The target was an integral membrane protein from Amycolatopsis, possibly a single domain of it.

Target sequence: MGAAVAAAAVVAGCGVPGATAAATAPTTIGAQWRSFRADITGIRPGSDDHSLFVQVALPGKDPGCVREPRIEQVVEAKTDIRADVVYSTRPAAGGCQDKVAAEVRLTTRDPIADRTVILNADTGNAWHKLGAGWGHCDRQGSCAAPADHCDPAWIGAAVSAAGAVSPGTIRACVPGWLILDLLQHQSEPPSRTAFRWSDAGWTSFAQARSAGCAEILVVEPKFPAALCRTLPAPA

Starting minibinder sequence: SEELLREFLRALRRGFDEFRRRNRDRDRDRDFYRDFERFLRRAKDEFERRGFFIDFNDDGELLVIFDDEFFLYDLPRRR

Computed backbone of the complex, before any changes:
């Protein structure tokens, strides 16, 4: 809708019509590193009560695409922890447009406990402890535990608690039981993890590598047989 | 492809035009810049599904990586 205005117009050489006003011209990228805030894809517990792993999407398959993913500007308050997750990039041999999963360790002065973690100065990027893992707060930054056990925040917290590095496939979710096929590492096949619900949230109890529920039922005979009928092998 | 890059640049230009038109007297305003960042995030979501890597920083730089090429654009300045 509408024609370009001066400062917003792109240089005609970039193939955009209507260069009737000065465009934001592309700056030629040189060899210098430029820093940006990383996209946050998840948070999982760290090795102790003063650390978390922040999961991010970074540019590129080529190691030269990214330098020094890092945490900056950590500010600890009574109810929240704020930090920036930063990386640097510059032109490289190829594949830098592809997203690659990575983790950056966030370390705090005080125990993290149940403080809200707000990343990249964006309240829409807030995370809270939910069960044994961490889940995303809602789009408005509200951090309440959802009543629906199958809400994306609860699923994310289960993924977080299981230490997975990327979202998996939801194979079944009912109020008492959850089955996920999780990606523990991008280069490995998914693994199946079964969870039971308690007042502490989702807790894993079984791993499986085959179709159906045989491996799950060995560990938990009360697991609902109805959920087993549609379980293909983990792919 | 070069055609997808042109489509992205046209979408960016249209977005600039629309925000400027809505906020004619507020182009250096904090609200204008915040609304524009929200537009960029929506465009980022759309085009990253098409093989772009898109990011931006507080210095008003927009990074676009596509088809193994790096582009850096200066966005309208705040203040």
């Amino acid at each position: 809708m509408g024609a370009a205005v001066a400062a917003a117009a792109v240089v005609a050489g970039c193939g955009v019509p209507g260069a009737t006003a000065a465009a934001t011209a592309p700056t030629t990228i040189g060899a210098q590193w430029r820093s940006f805030r990383a996209d946050i894809t998840g948070i999982r517990p760290g090795s102790d009560d003063h650390s978390l792993f922040v999961q991010v999407a970074l540019p590129g398959k080529d190691p030269g695409c990214v330098r020094e993913p890092r945490i900056e500007q950590v500010v600890e308050a009574k109810t929240d922890i704020r930090a920036d997750v930063v990386y640097s990039t510059r032109p490289a041999a190829g594949g830098c447009q592809d997203k690659v999963a990575a983790e950056v360790r966030l370390t705090t002065r005080d125990p993290i406990a149940d403080r809200t973690v707000i990343l990249n100065a964006d309240t829409g990027n807030a995370w809270h402890k939910l069960g044994a893992g961490w889940g995303h707060c809602d789009r408005q930054g509200s951090c309440a535990a959802p009543a629906d056990h199958c809400d994306p925040a609860w699923i994310g917290a289960a993924v977080s608690a299981a230490g997975a590095v990327s979202p998996g496939t939801i194979r079944a979710c009912v109020p008492g039981w959850l089955i996920l096929d999780l990606l523990q590492h991008q280069s490995e096949p998914p693994s199946r993890t079964a969870f039971r619900w308690s007042d502490a949230g989702w807790t894993s109890f079984a791993q499986a590598r085959s179709a159906g529920c045989a491996e799950i039922l060995v560990v938990e005979p009360k697991f609902p047989a109805a959920l087993c009928r549609t379980l293909p092998a983990p792919a | 492809s070069e055609e997808l890059l042109r489509e992205f640049l046209r979408a960016l230009r249209r977005g600039f035009d629309e925000f400027r038109r809505r906020n004619r007297d507020r182009d250096r305003d904090r609200d204008f810049y915040r609304d524009f960042e929200r537009f960029l995030r929506r465009a980022k979501d759309e085009f990253e599904r098409r093989g772009f890597f898109i990011d931006f920083n507080d210095d008003g730089e927009l990074l676009v990586i596509f088809d193994d090429e790096f582009f850096l654009y200066d966005l309208p300045r705040r203040r």

All structures and binding outcomes described here were computed, not measured in experiments.

## Mutant 1: Leu9Gly and Phe53Ile

The binder with Leu9Gly and Phe53Ile was superior to the start by the score and became the template for further replacements. In strand 1, the smaller isoleucine kept phenylalanine's contacts with target Pro59, Gln97 and Lys99, gave up Leu58 and Tyr87, and added Asp98. Position 9, in helix 1, only grazed the target before and after. The binder shifted, letting its Arg13 hydrogen-bond to the backbone of target Ala21. Neither replacement could be credited alone.

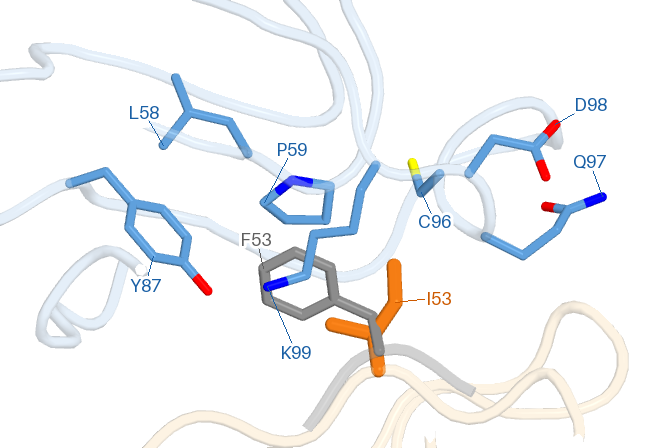
Phe53Ile, with the old side chain gray, the new one orange, and target residues including Pro59, Tyr87, Gln97 and Lys99 blue. Only one of the repeated predictions is pictured each time, with dashes for its possible hydrogen bonds; a bond that most other predictions lack is treated as absent in the text.

## Mutant 2: Arg42Leu and Tyr73Asp

Arg42Leu with Tyr73Asp scored as far inferior to the template, and the binder could not be placed reliably. Its Arg42, in helix 2, had made no lasting contact, whereas Tyr73, in strand 3, had rested against target Thr24, Ala25 and Pro26. A short, charged aspartate probably suited that largely nonpolar patch poorly.

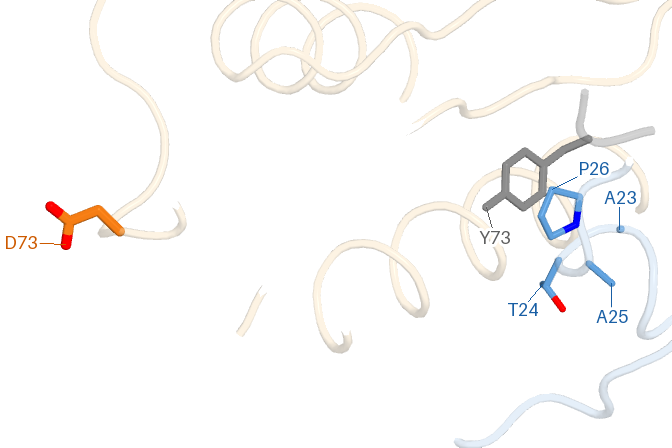
Tyr73Asp, laid onto the template's pose, beside target Thr24, Ala25 and Pro26.

## Mutant 3: Glu61Lys

By the score, Glu61Lys was far inferior. Binder Glu61, in strand 2, had formed a salt bridge with target Arg34. Reversing the charge likely turned attraction into repulsion, and no dependable binding arrangement emerged.

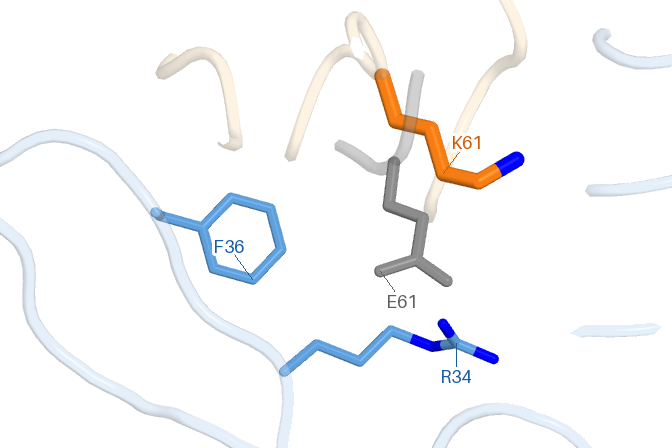
Glu61Lys near target Arg34 and Phe36.

## Mutant 4: Ile65Val and Phe70Tyr

Combining Ile65Val and Phe70Tyr gave a far inferior score and left the binder's placement uncertain. Ile65, in strand 2, had touched target Pro59 and Gln97, while Phe70, in strand 3, had nestled among target Ile29, Arg90, Pro91 and Cys96. Removing a carbon from one or adding a polar hydroxyl to the other may have spoiled a close fit.

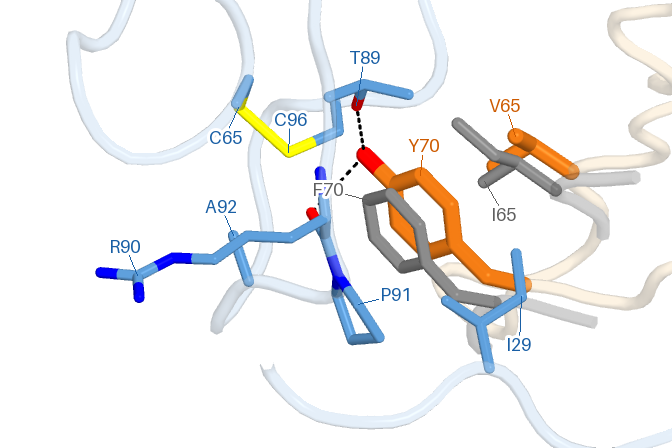
Ile65Val and Phe70Tyr with target Ile29, Arg90, Pro91 and Cys96.

## Mutant 5: Lys44Arg

Lys44Arg, in helix 2, proved far inferior by the score. Like lysine, arginine formed a salt bridge with target Asp39 and lay near the positive Lys99. The binder moved, however, separating its Asp55 from target Lys99 and breaking its Arg13 hydrogen bond. The bulkier group may have forced that shift, though the local contacts did not explain so large a drop.

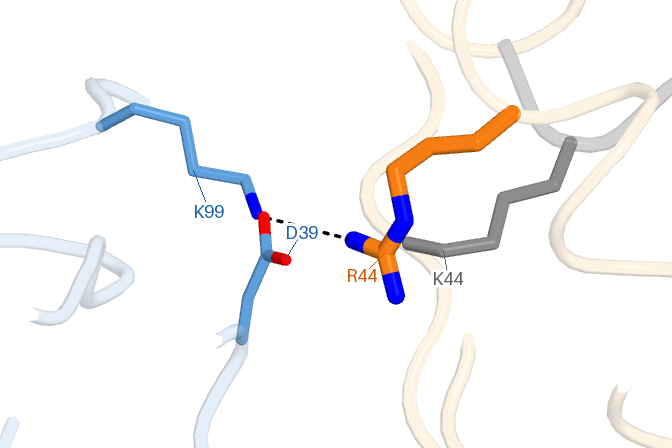
Lys44Arg near target Asp39 and Lys99, with the template laid onto the new pose.

## Mutant 6: Ile53Arg and Asn57Arg

With Ile53Arg and Asn57Arg, both in strand 1, the score was far inferior, and no trustworthy complex formed in the prediction. Binder Ile53 had lain against target Pro59 and Lys99, where a long, positive arginine could have met crowding and repulsion. Binder Asn57 had touched target Phe36 and hydrogen-bonded to the Ser35 backbone, a role probably better filled by a short amide.

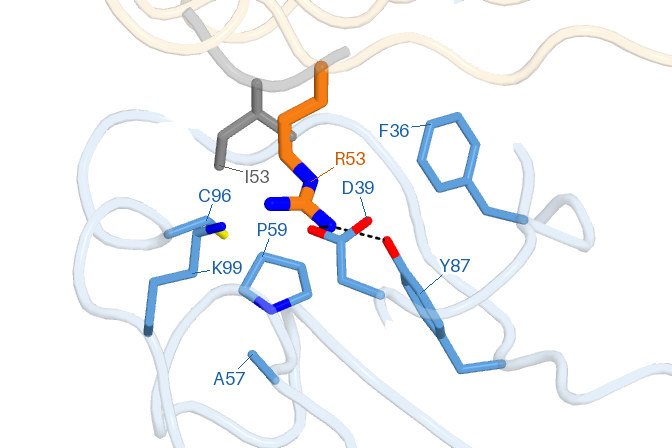
Ile53Arg among target residues including Pro59, Tyr87 and Lys99.

## Mutant 7: Arg14Met and Asp55Tyr

The mutant carrying Arg14Met and Asp55Tyr was far inferior by the score and had no reliable position on the target. Binder Arg14, in helix 1, had lacked a stable contact. Asp55, in strand 1, had hydrogen-bonded to target Tyr87 and paired with Lys99, and a large aromatic ring may not have fitted there.

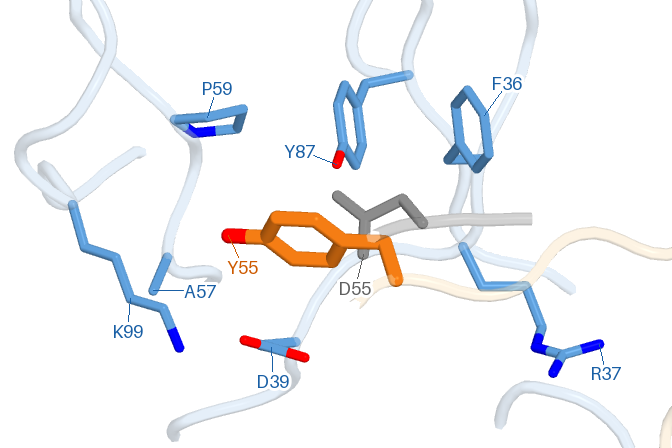
Asp55Tyr near target Phe36, Asp39, Tyr87 and Lys99.

## Mutant 8: Arg41Met

Arg41Met left the design far inferior in score. This helix 2 arginine had only brushed target Asp122, and methionine only brushed Asp39. As the binder shifted, its Leu63 lost target Thr89 and its Ile65 lost target Gln97. Positive charge may have helped near the two aspartates, but such faint contacts hardly accounted for the size of the loss.

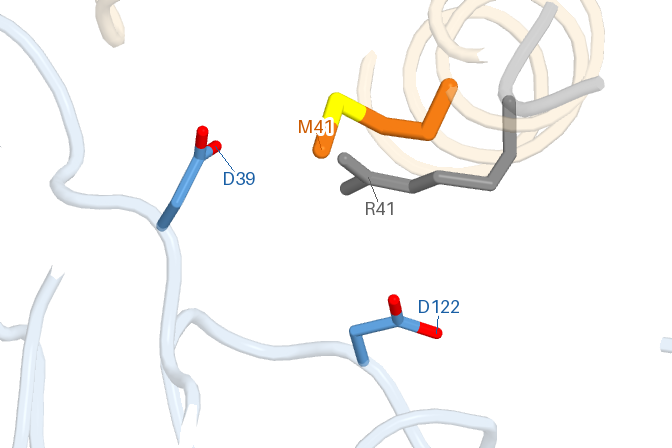
Arg41Met with target Asp39 and Asp122.

## Mutant 9: Arg13Val and Tyr73Met

Together, Arg13Val and Tyr73Met were inferior by the score. Binder Arg13, in helix 1, had engaged target Ala21 and Thr24, and binder Tyr73 had covered target Thr24 through Pro26. Neither new residue held a contact, and the binder adopted a different pose, suggesting that one or both originals helped orient it on this loop.

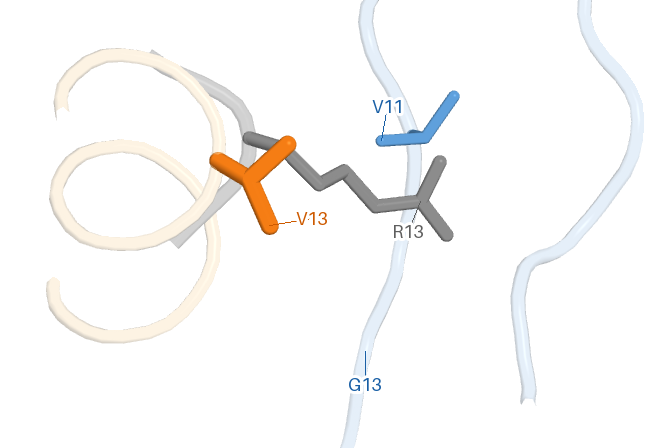
Arg13Val near target Val11 and Gly13, with the template laid onto the new pose.

## Mutant 10: Glu37Lys and Ile65Val

Glu37Lys plus Ile65Val produced a far inferior score, without a credible docking arrangement. Binder Glu37, in helix 2, had formed a salt bridge with target Arg37, which lysine would be expected to repel. Valine may also have loosened the fit against target Pro59 and Gln97, although, as in mutant 4, its effect was not isolated.

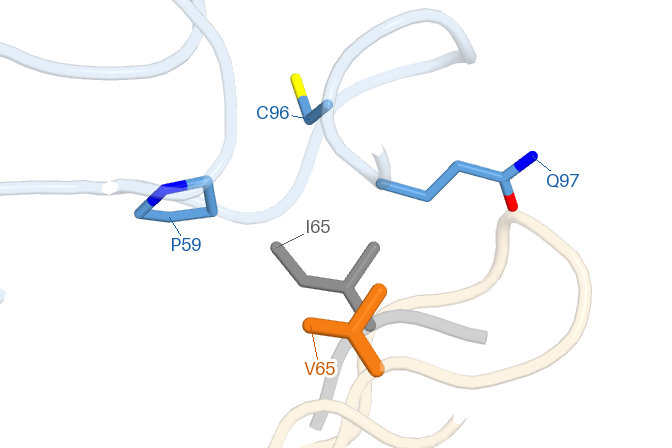
Ile65Val beside target Pro59, Cys96 and Gln97.

## Mutant 11: Ala43Asn and Ile53Arg

For Ala43Asn with Ile53Arg, the score was far inferior and the placement unresolved. Binder Ala43 had no persistent target contact, though asparagine could have unsettled helix 2. The parallel with mutant 6 suggested that arginine was a poor substitute for compact, nonpolar isoleucine beside target Pro59 and Lys99.

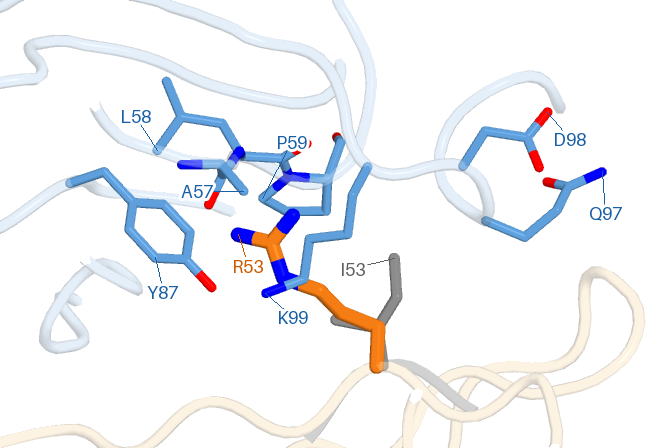
Ile53Arg, laid onto the template's pose, near target Pro59, Gln97 and Lys99.

## Mutant 12: Glu48Pro and Arg78Lys

Glu48Pro and Arg78Lys made the binder inferior by the score. Proline removed a negative charge near target Asp39 but offered no contact, and it may have distorted helix 2, since it cannot donate a backbone hydrogen bond. Binder loop position 78 did not engage the target with either residue. The pose shifted, costing binder Arg13 its hydrogen bond.

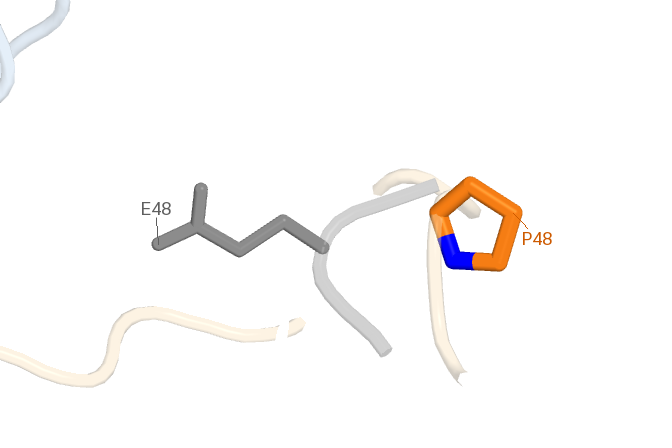
Glu48Pro, with the template laid onto the new pose and no target residue close enough to draw.

## Mutant 13: Phe71Tyr

Phe71Tyr, in strand 3, was superior by the score and was carried into the template. Phenylalanine had leaned on target Pro26, while tyrosine made no consistent contact. The binder shifted, losing its Arg13 hydrogen bond but gaining a salt bridge from its own Arg34 to target Asp84. The benefit may therefore have been indirect.

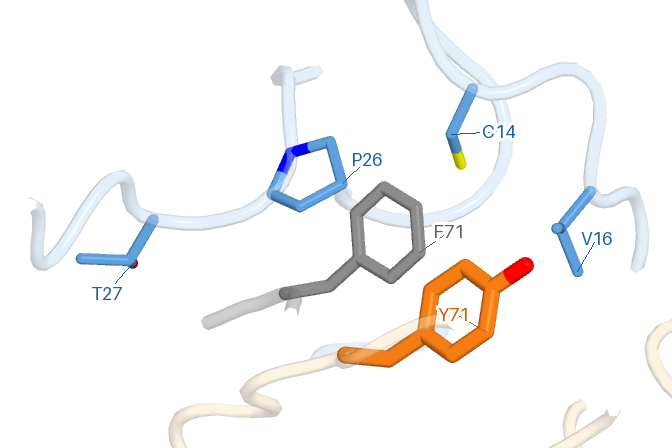
Phe71Tyr with target Cys14, Val16, Pro26 and Thr27.

## Mutant 14: Leu62Val and Asp74Glu

Adding Leu62Val and Asp74Glu yielded a superior score, and both joined the template. Position 62, in strand 2, lost a glancing contact with target Phe36, and position 74, in strand 3, skimmed target Ala23 instead of Val5. Those contacts explained little. The gain perhaps came from a shift that brought binder Ile65 against target Cys96 and binder Phe70 against target Thr89.

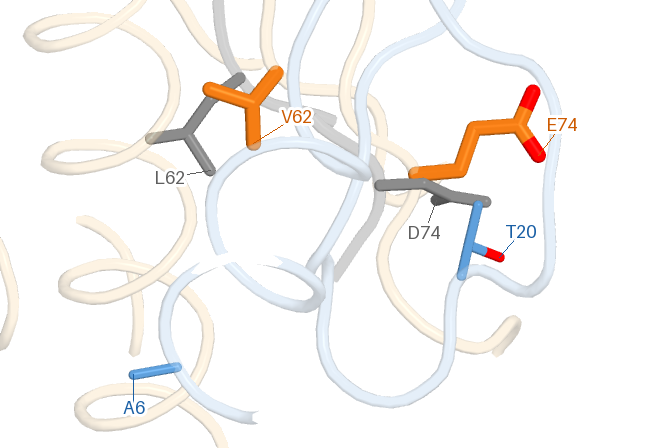
Leu62Val and Asp74Glu with target Ala6 and Thr20.

## Mutant 15: Leu72Asn and Tyr73Arg

Leu72Asn with Tyr73Arg scored as far inferior to the updated template, with no convincing placement. In strand 3, Leu72 had shared a backbone hydrogen bond with target Thr27 and pressed against Ile29 and Phe36, while binder Tyr73 had covered target Pro26. Strongly polar replacements probably matched these hydrophobic partners poorly.

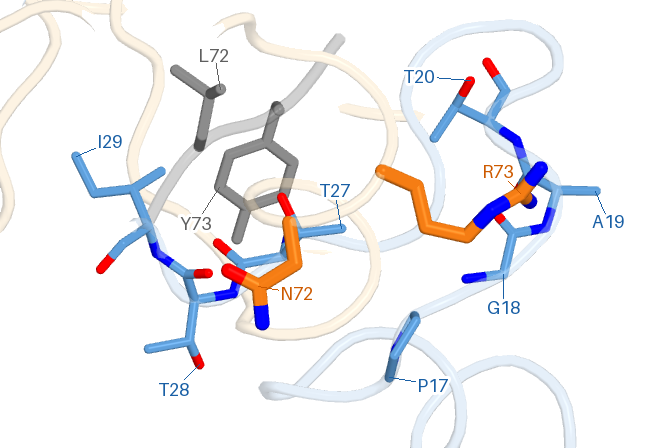
Leu72Asn and Tyr73Arg, laid onto the template's pose, with target residues including Thr27, Thr28 and Ile29.

## Mutant 16: Glu61Asp and Tyr71Val

The pairing of Glu61Asp and Tyr71Val was far inferior by the score. Aspartate preserved the salt bridge to target Arg34 and also touched Phe36. Binder Tyr71 had rested on target Pro26 in this template, but valine scarcely reached Ala22. The binder moved, and its Arg34 and Arg38 lost their salt bridges to target Asp84 and Asp122. Either shorter side chain could have been responsible.

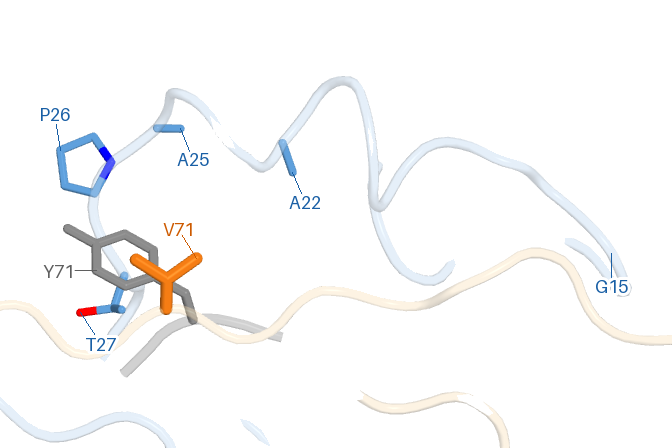
Tyr71Val near target Ala22, Ala25 and Pro26.

## Mutant 17: Asp55Gly and Asp68Asn

Asp55Gly with Asp68Asn was about level by the score, so the template stayed unchanged. Glycine gave up the hydrogen bond to target Tyr87 but also removed a like charge near Asp39, effects that may have offset each other. In a binder loop, Asn68 kept the backbone hydrogen bond to target Gln97 while losing aspartate's side-chain bonds to the backbone of Cys96 and Gln97.

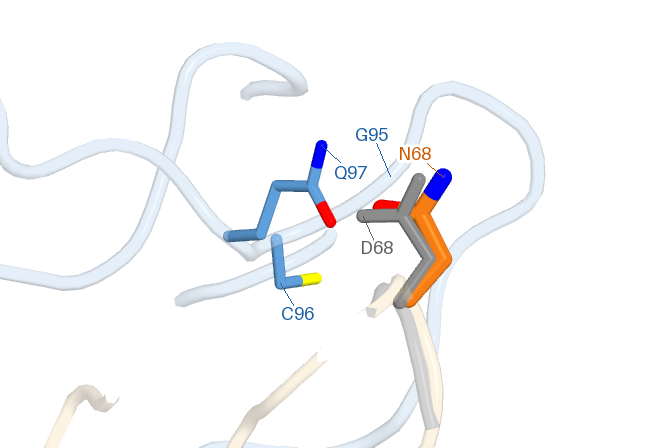
Asp68Asn beside target Gly95, Cys96 and Gln97.

## The final design and what the target favored

Mutant 14 was the best overall and far superior to the start by the score. It carried Leu9Gly, Phe53Ile, Leu62Val, Phe71Tyr and Asp74Glu, and its interface was predicted with confidence.

Final sequence: SEELLREFGRALRRGFDEFRRRNRDRDRDRDFYRDFERFLRRAKDEFERRGFIIDFNDDGEVLVIFDDEFYLYELPRRR

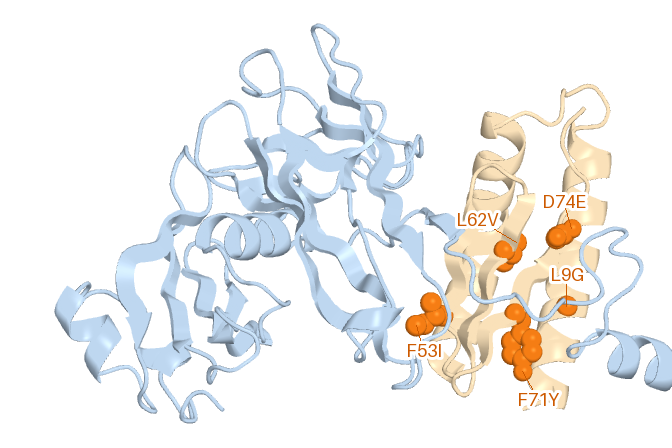
The final complex, with the target pale blue, the binder pale orange, and side chains that differ from the start as orange spheres.

The predictions favored hydrophobic and aromatic side chains along the binder's strands: Ile53 and Ile65 against target Pro59 and Gln97, Phe70 by target Ile29 and Pro91, Leu63 and Leu72 on target Phe36, and Tyr71 and Tyr73 on target Pro26. Hydrogen bonds from binder Phe56, Asn57 and Leu72 tied those strands to the target's backbone.

Around this surface, they favored complementary charges. Acidic binder residues at 61 and 37 faced target Arg34 and Arg37, respectively. Binder Lys44 met target Asp39, binder Arg34 met target Asp84, and binder Arg38 and Arg41 met target Asp122.

The clearest replacements to avoid, each tested alone, were lysine at binder position 61, methionine at 41 and even arginine at 44. With less certainty, because they came in pairs, the predictions also disfavored charged or more polar residues at 53, 70, 72 and 73, valine at 65 or 71, charge reversal at 37, proline at 48 and a bulky ring at 55, where glycine appeared tolerable.